# Editing an antibody Fv against CutA

The target is divalent-cation tolerance protein CutA, from unclassified Candidatus Micrarchaeota: MLLIFSTFPSKKEAEAPAENAVKKGLAKCANIFPCSSIYKWKGKIQNEKEWVLELKASEKKYAEIESLLLKSHPYELPAIYAIKAERISGKFNAWIRD

The starting Fv is: VH: QVQLVQSGAEVKKPGSSVKVSCKASGYSLSGDLLHWVRQAPGQGLEWIGWIYALNDFTEYNEKFKGKATITADESTNTAYMELSSLRSEDTAVYYCARDLDKRGLYYWGQGTLVTVSS VL: DIQMTQSPSTLSASVGDRVTITCRSSQSLYNRLRQNRLEWYQQKPGKAPKLLIYKISNLASGVPARFSGSGSGTEFTLTISSLQPDDFATYYCFQTYSKPFTFGQGTKVEVK

The predicted pose of the binder on its target:
């Protein structure tokens, strides 16, 4: 199972690809949560509210999910990355892989 | 040569539906976003929505949600837009347009006039 | 929704004139993480629009160098440095910064 992450400037903009991915079976579920993004821009520290999209999907779906996010993302260089789950409960893993 | 060729003009009665086609040639439709835009007679341009055909991902201008349904068929390299419950104010030229890697709408179909009259 | 307002609505000009069209957005289109997606299109009667400028100032492929775009924040301009006979048309700005994407109402450039 992969946790696939991307950060969005608004909740609504994260919800659109999340709903599509779940409806089309690319991901089994999605979580969306707010965060504070801290980074340097033109010599100054920024602190902005963003929304993290976390998609739970099989490894087979990564390339399709990445393509969806890259093509539709409101950012020019969106953060898109995945983490492989080390341990997963059996019934949940079976549902993700279904 | 990259081309988008749309279906011909349609005359429809109020309450009916219409399905406009947009056939791509010279490239694969699945590689880029395809937009739909309308222009009522003597008026400006209005964005309807888009599709990413590879994932069947659509987004709509809220104004057209429930009115327009955008689909694509990768096997025929063709996109479609269906307009339901047609009213006279839906009379417009409807365009499909290819968004080239988020660098703008480089390629446009020739447009399809949909006329809704009783 | 972001409203795009063009000025002037109609512009009378002669071949060789410098033409400037202004587009104003109801909200800033600046964000360092989003592309500043402000585009300019040319449309002639009975024809589809043609892309001229993308991302505010980038000239689209095959577009003559007499066209240029500039601006930031809420105010953007299209300039034609020396108007040619082929340039009599209607021009639209278009924002793809935030959904729904919206066009300006258009500026008709016509023969003086």
């Amino acid at each position: 199972m992969l946790l696939i992450f991307s950060t969005f400037p608004s909740k609504k903009e994260a919800e659109a690809p999340a709903e599509n991915a779940v409806k089309k079976g690319l991901a089994k579920c999605a979580n969306i949560f707010p965060c504070s993004s801290i980074y340097k821009w033109k010599g100054k520290i920024q602190n902005e509210k963003e929304w993290v999209l976390e998609l739970k999907a099989s490894e087979k779906k990564y390339a399709e999910i990445e393509s969806l996010l890259l093509k539709s993302h409101p950012y020019e260089l969106p953060a898109i990355y995945a983490i492989k789950a080390e341990r997963i409960s059996g019934k949940f893993n079976a549902w993700i892989r279904d | 040569q990259v081309q988008l060729v749309q279906s011909g003009a349609e005359v429809k009665k109020p309450g009916s539906s219409v399905k406009v086609s947009c056939k791509a040639s010279g490239y694969s439709l699945s590689g880029d976003l395809l937009h739909w835009v309308r222009q009522a007679p003597g008026q400006g341009l209005e964005w309807i929505g888009w599709i990413y055909a590879l994932n069947d991902f659509t987004e709509y201008n809220e104004k057209f949600k429930g009115k327009a349904t955008i689909t694509a068929d990768e096997s025929t390299n063709t996109a479609y837009m269906e307009l339901s419950s047609l009213r006279s104010e839906d009379t417009a030229v409807y365009y499909c347009a290819r968004d080239l890697d988020k660098r703008g709408l480089y390629y446009w179909g020739q447009g399809t006039l949909v006329t809704v009259s009783s | 929704d972001i409203q795009m307002t063009q000025s002037p609505s109609t512009l009378s000009a002669s071949v060789g004139d410098r033409v400037t069209i202004t587009c104003r957005s109801s909200q800033s289109l600046y964000n360092r993480l989003r592309q500043n997606r402000l585009e300019w299109y040319q449309q002639k009667p009975g024809k589809a629009p043609k892309l001229l400028i993308y991302k505010i100032s980038n000239l689209a492929s095959g577009v003559p160098a007499r066209f240029s775009g500039s601006g930031s924040g809420t105010e953007f301009t299209l300039t034609i440095s020396s108007l040619q006979p082929d340039d009599f048309a209607t021009y639209y700005c278009f924002q793809t910064y935030s959904k729904p994407f919206t066009f300006g109402q258009g500026t008709k450039v016509e023969v003086k």

Numbering is sequential along each chain. Antibody residues are marked heavy or light; all others belong to CutA.

The heavy chain meets a largely helical surface, with CDR-H2 over A16, P17, N20, L68 and S72, and CDR-H1 and CDR-H3 beside K71. The light chain, mostly through CDR-L1, meets aromatic Y39, W41 and Y75 and acidic E13, E48 and E76.

Every structure here, and every gain, loss or neutral effect, is a computational estimate rather than a measurement. Each round edits the incumbent, the best design so far.

## Round 1: heavy Y52F/D101S

Heavy Y52F/D101S leaves predicted affinity about level. Heavy F52 lacks the hydroxyl that bonded to S67 but still lies against L68 and K71, while heavy S101 gains a hydrogen bond to K71. These changes may offset each other, or each may matter little. The starting design stays.

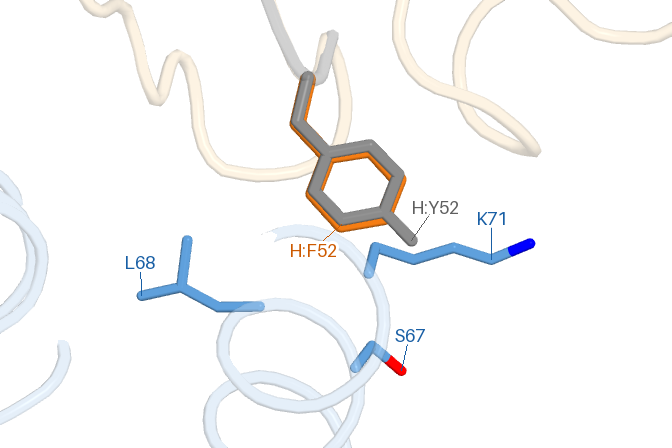
Heavy Y52F beside S67, L68 and K71, with the old side chain gray, the new one orange and target residues blue. Only one of the repeated predictions is pictured each time, with dashes for its possible hydrogen bonds; the discussion ignores those that don't recur across predictions.

## Round 2: heavy F57L and light R32N

With heavy F57L and light R32N, the modelled interaction gets far weaker. Heavy F57 had covered A16, P17, N20, L68 and S72, and light R32 had touched Y39 and W41 while pairing with E48. The variant cannot be placed reliably, so its contacts are unknown. Both edits are dropped.

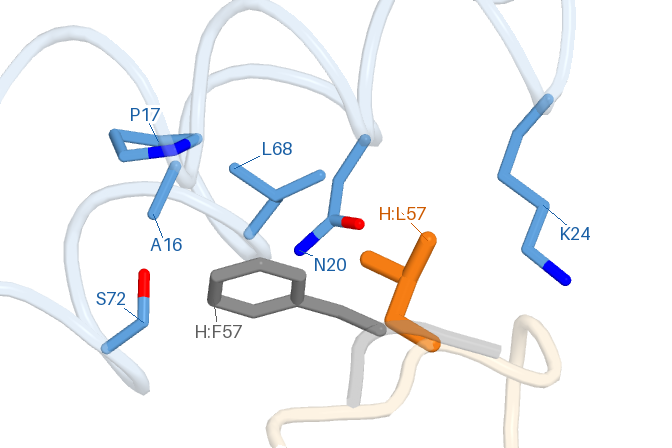
Heavy F57L with A16, P17, N20, L68 and S72.

## Round 3: heavy D101N and light L33K

Pairing heavy D101N with light L33K is computed to be favorable, and both are kept. Light K33 preserves leucine's contacts with Y39 and Y75 and its backbone bond to E76, and adds salt bridges to E48 and E50. Lysine suits such a spot, offering a hydrocarbon stem to the rings and a positive tip to the acids. Heavy 101 only grazes K71 either way, so lysine is the likelier contributor, though it is not tested alone.

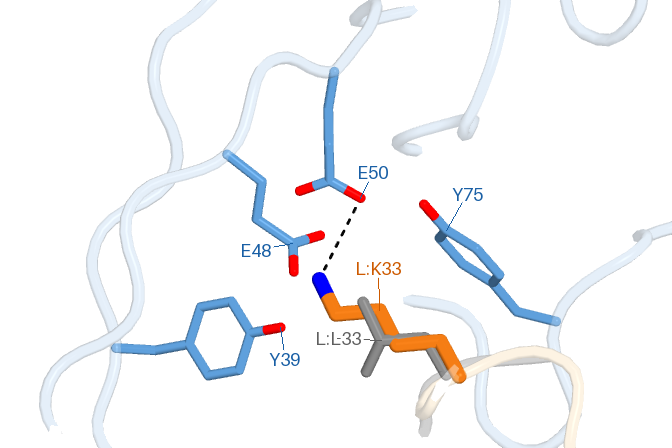
Light L33K among Y39, E48, E50 and Y75.

## Round 4: light R32W/K55Y

Light R32W/K55Y lowers predicted affinity and is discarded. Light W32 retains Y39 and W41 but loses Q46 and the E48 salt bridge, while light Y55 gives up the bridge to E76. Lost charge, added bulk or both could be responsible.

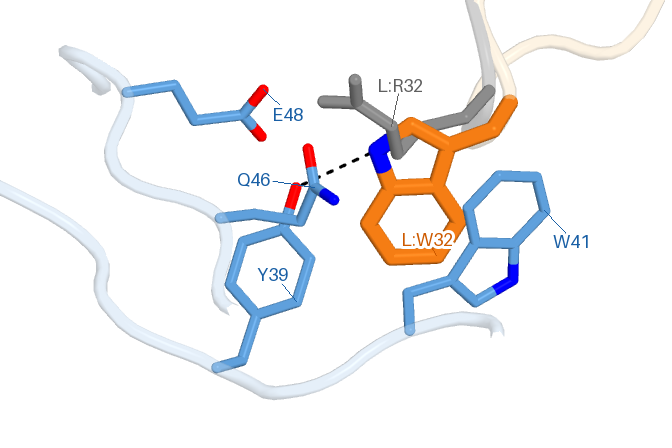
Light R32W near Y39, W41, Q46 and E48.

## Round 5: heavy F57N

Heavy F57N makes the modelled interaction weaker. The small, polar asparagine reaches N20 and L68 but no longer A16, P17 or S72, and neighboring heavy D56 loses its salt bridge to K24. The broad nonpolar ring apparently covers these helices better, and it stays.

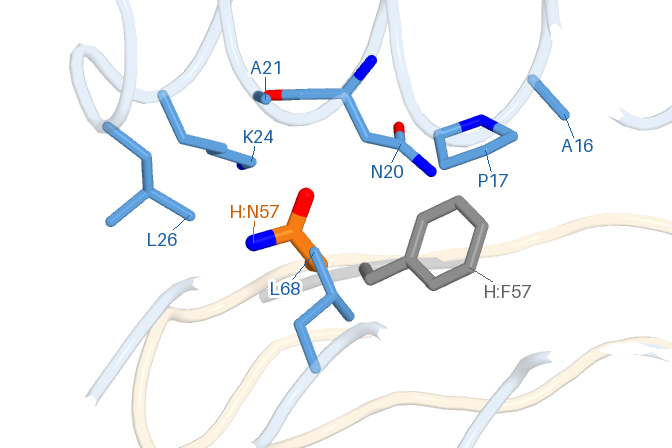
Heavy F57N with A16, P17, N20, K24 and L68.

## Round 6: light K33Y/R34N

For light K33Y/R34N, predicted affinity is far lower. The edits remove the charges that paired light K33 with E48 and E50, and light R34 with E13. No dependable model of the complex emerges, so the cause remains uncertain. The incumbent stands.

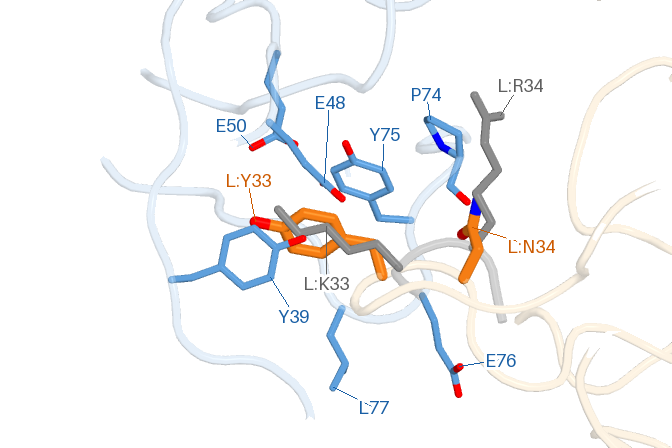
Light K33Y/R34N near Y39, E48, E50, Y75 and E76.

## Round 7: heavy N55F

Heavy N55F strengthens the modelled interaction and joins the incumbent. Asparagine had hydrogen-bonded to E64 and touched L68. Phenylalanine spreads across L26, E64, S67 and L68, and its backbone bonds to N20. Covering the target's leucines plausibly outweighs the lost polar bond.

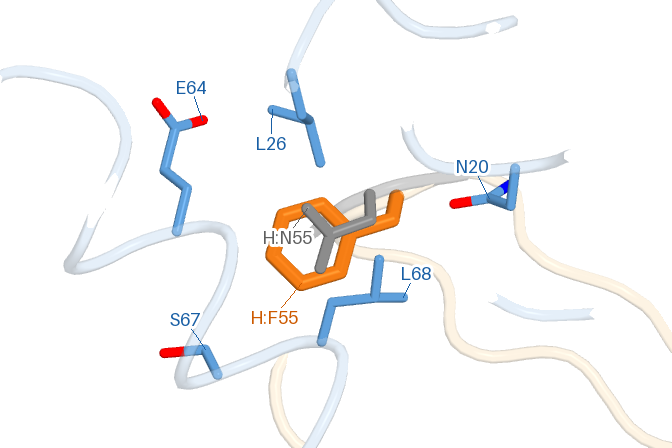
Heavy N55F with N20, L26, E64, S67 and L68.

## Round 8: light R37F

Light R37F is computed to be unfavorable. Arginine donated a hydrogen bond to the backbone of P74, which phenylalanine cannot do, and the ring finds no lasting contact. Light Q35 also loses touch with E76. This loop seems to call for a polar partner, and arginine is retained.

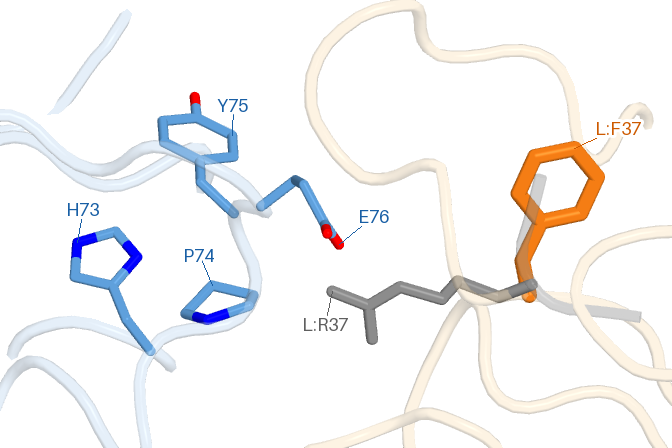
Light R37F beside H73, P74, Y75 and E76.

## Round 9: heavy E59Q and light R32P

With heavy E59Q and light R32P, predicted affinity is higher, so both carry forward. Light P32 surrenders arginine's bonds to Q46 and E48 and rests against Y39 and W41, while light Y30 now meets W41. Proline may stiffen the loop and give those rings a compact nonpolar partner. Heavy 59 hardly reaches A16 before or after, but removing its charge could also contribute.

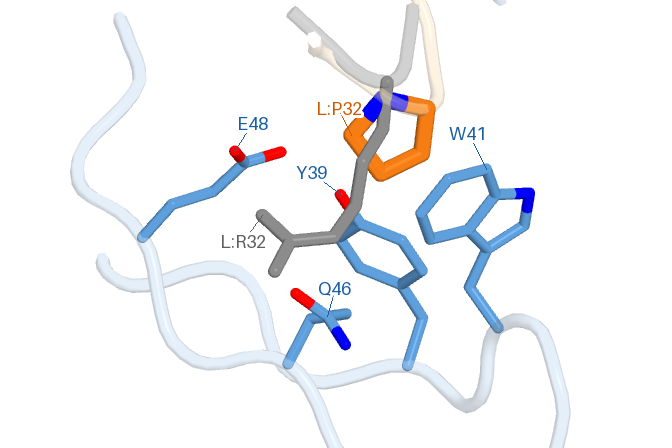
Light R32P with Y39, W41, Q46 and E48.

## Round 10: heavy Y52F and light R34Y

Heavy Y52F with light R34Y is computed to be roughly neutral, and neither is adopted. Heavy F52 keeps its packing but loses a hydrogen bond to the S67 backbone. Light Y34 adds P74 to its contacts with P9 and Y75. Its predecessor's salt bridge to E13 passes to light K99, perhaps cushioning the change.

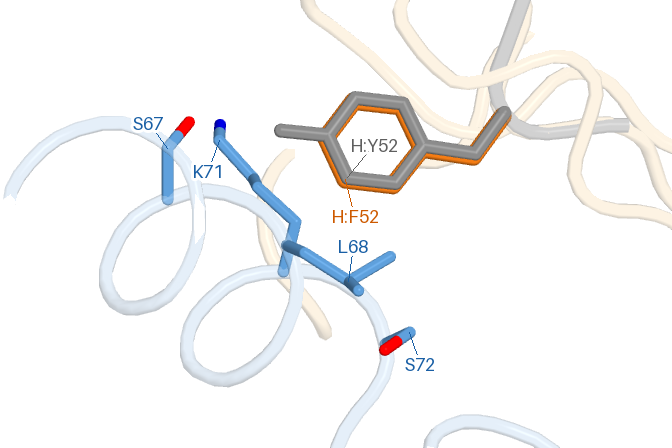
Heavy Y52F against S67, L68, K71 and S72.

## Round 11: heavy G31R

After heavy G31R, the modelled interaction is much the same. Glycine only brushed K71 in the incumbent. Arginine bonds to it through the backbone, but its long side chain finds no partner. Glycine remains.

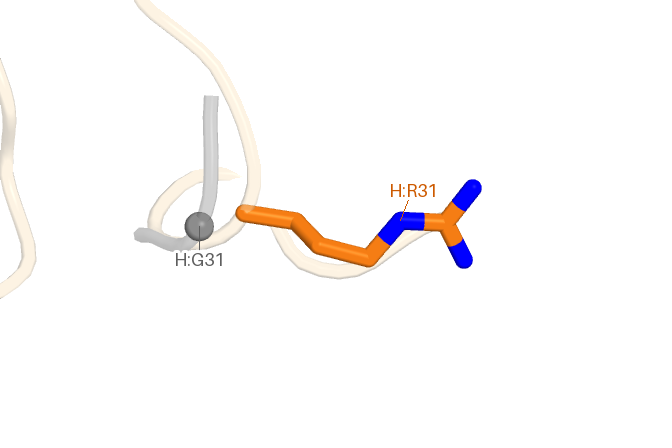
Heavy G31R, with no target residue close enough to draw.

## Round 12: heavy F57W

Heavy F57W sharply lowers predicted affinity and is set aside. Tryptophan touches the same residues as phenylalanine, while heavy L33 loses K71 and heavy F55 loses its bond to N20. The larger ring may displace its neighbors, though the contacts do not fully explain so large a drop.

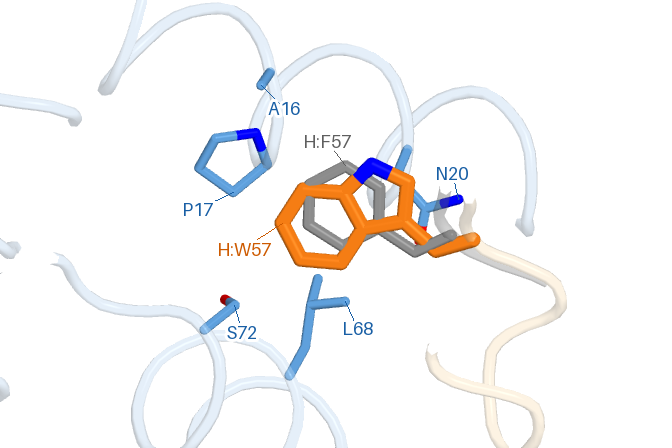
Heavy F57W over A16, P17, N20, L68 and S72.

## Round 13: light N31S/K55T

Light N31S/K55T has little effect on predicted affinity, so the incumbent holds. Light N31 was only marginally near E48, whereas light K55 formed a salt bridge with E76. Neither replacement keeps a steady contact, suggesting that this bridge is dispensable.

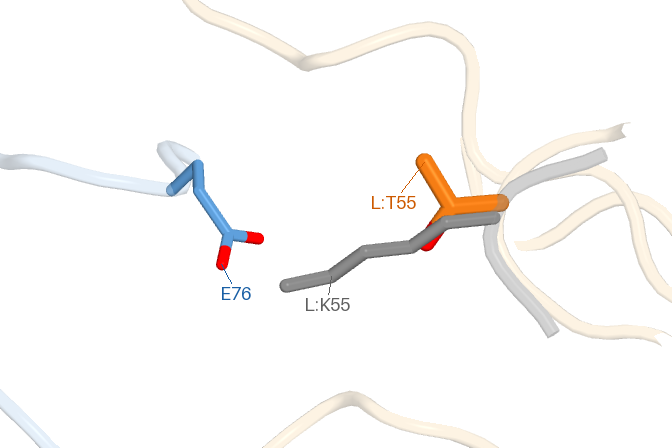
Light K55T near E76.

## Round 14: light Y30F

Light Y30F is computed to make little difference and is not kept. Either ring lies against W41, so the hydroxyl appears to add little here.

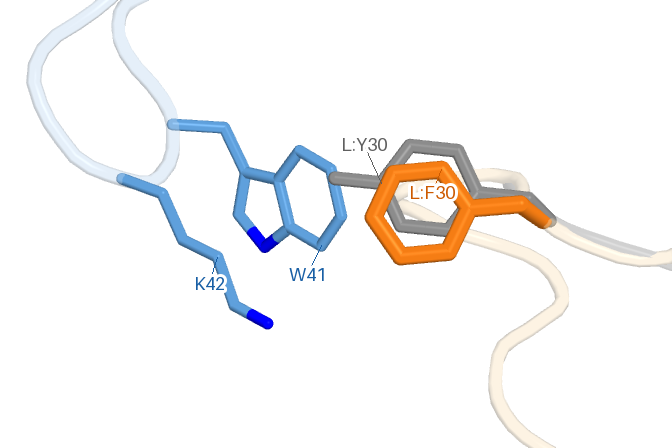
Light Y30F beside W41 and K42.

## Round 15: light R34I

With light R34I, the modelled interaction gets stronger, giving a new incumbent. Isoleucine keeps P9 and Y75, light K99 takes over the E13 salt bridge, and light Y30 switches from packing against W41 to hydrogen-bonding with it. The same handover of E13 brought no net gain in round 10, so a compact aliphatic side chain may be what helps.

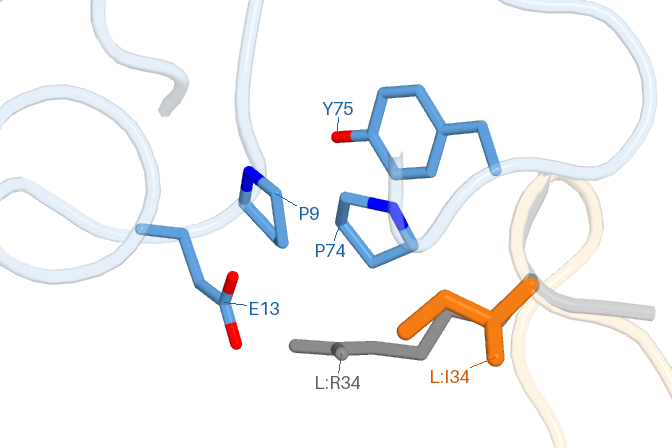
Light R34I among P9, E13, P74 and Y75.

## Round 16: heavy G31L

Heavy G31L leaves predicted affinity essentially unchanged. In this incumbent, glycine's backbone bonds to K71, whereas leucine scarcely reaches it. Again a larger side chain seems to offer nothing, and glycine stays.

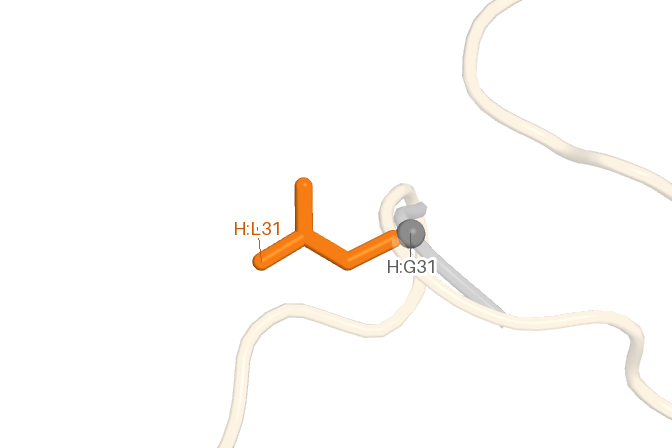
Heavy G31L, with no target residue within drawing distance.

## Round 17: light I34L

Light I34L is computed to be about neutral. Leucine keeps Y75 and trades P9 for P74, suggesting that either aliphatic shape serves. Isoleucine is retained.

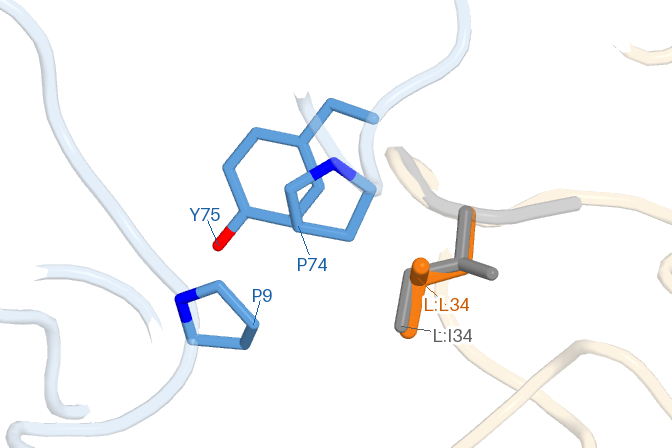
Light I34L with P9, P74 and Y75.

## The resulting design

The best design is the incumbent from round 15: VH: QVQLVQSGAEVKKPGSSVKVSCKASGYSLSGDLLHWVRQAPGQGLEWIGWIYALFDFTQYNEKFKGKATITADESTNTAYMELSSLRSEDTAVYYCARDLNKRGLYYWGQGTLVTVSS VL: DIQMTQSPSTLSASVGDRVTITCRSSQSLYNPKIQNRLEWYQQKPGKAPKLLIYKISNLASGVPARFSGSGSGTEFTLTISSLQPDDFATYYCFQTYSKPFTFGQGTKVEVK

It carries heavy N55F/E59Q/D101N and light R32P/L33K/R34I. Its predicted affinity is far higher than the starting design's, and its interface is modelled with confidence.

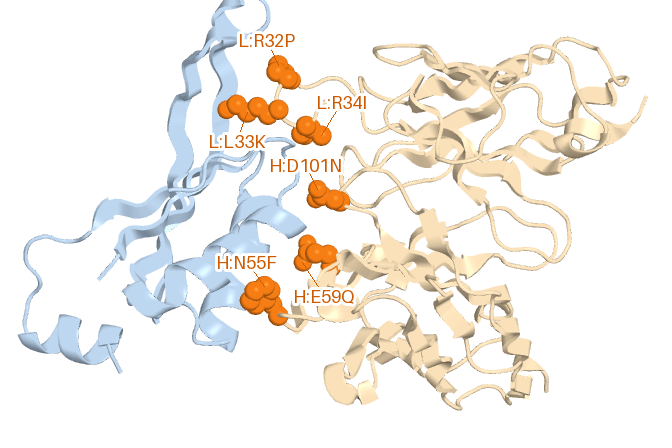
The final complex, with CutA pale blue, the antibody pale orange and side chains that differ from the start as orange spheres.

## What CutA wants from a binder

On the helical surface around L68, the predictions favor phenylalanine at heavy 55 and 57. Heavy 57 looks especially selective, as both asparagine and tryptophan fare worse. Heavy D32 pairs with K71 and heavy K102 bonds to the nearby backbone, though neither is tested.

On the aromatic and acidic surface, they favor lysine at light 33, isoleucine or leucine at light 34, and a hydrogen-bonding arginine at light 37. Proline appears to suit light 32, although, like light K33, it arrives with a second edit. Salt bridges seem unequal in value: those from light 32, 34 and 55 can be given up, depending on the replacement.

The predictions argue against replacing heavy F57, putting phenylalanine at light 37, or making the paired edits light R32W/K55Y and light K33Y/R34N. They are largely indifferent to the side chains tried at heavy 31 and to the hydroxyls of heavy Y52 and light Y30.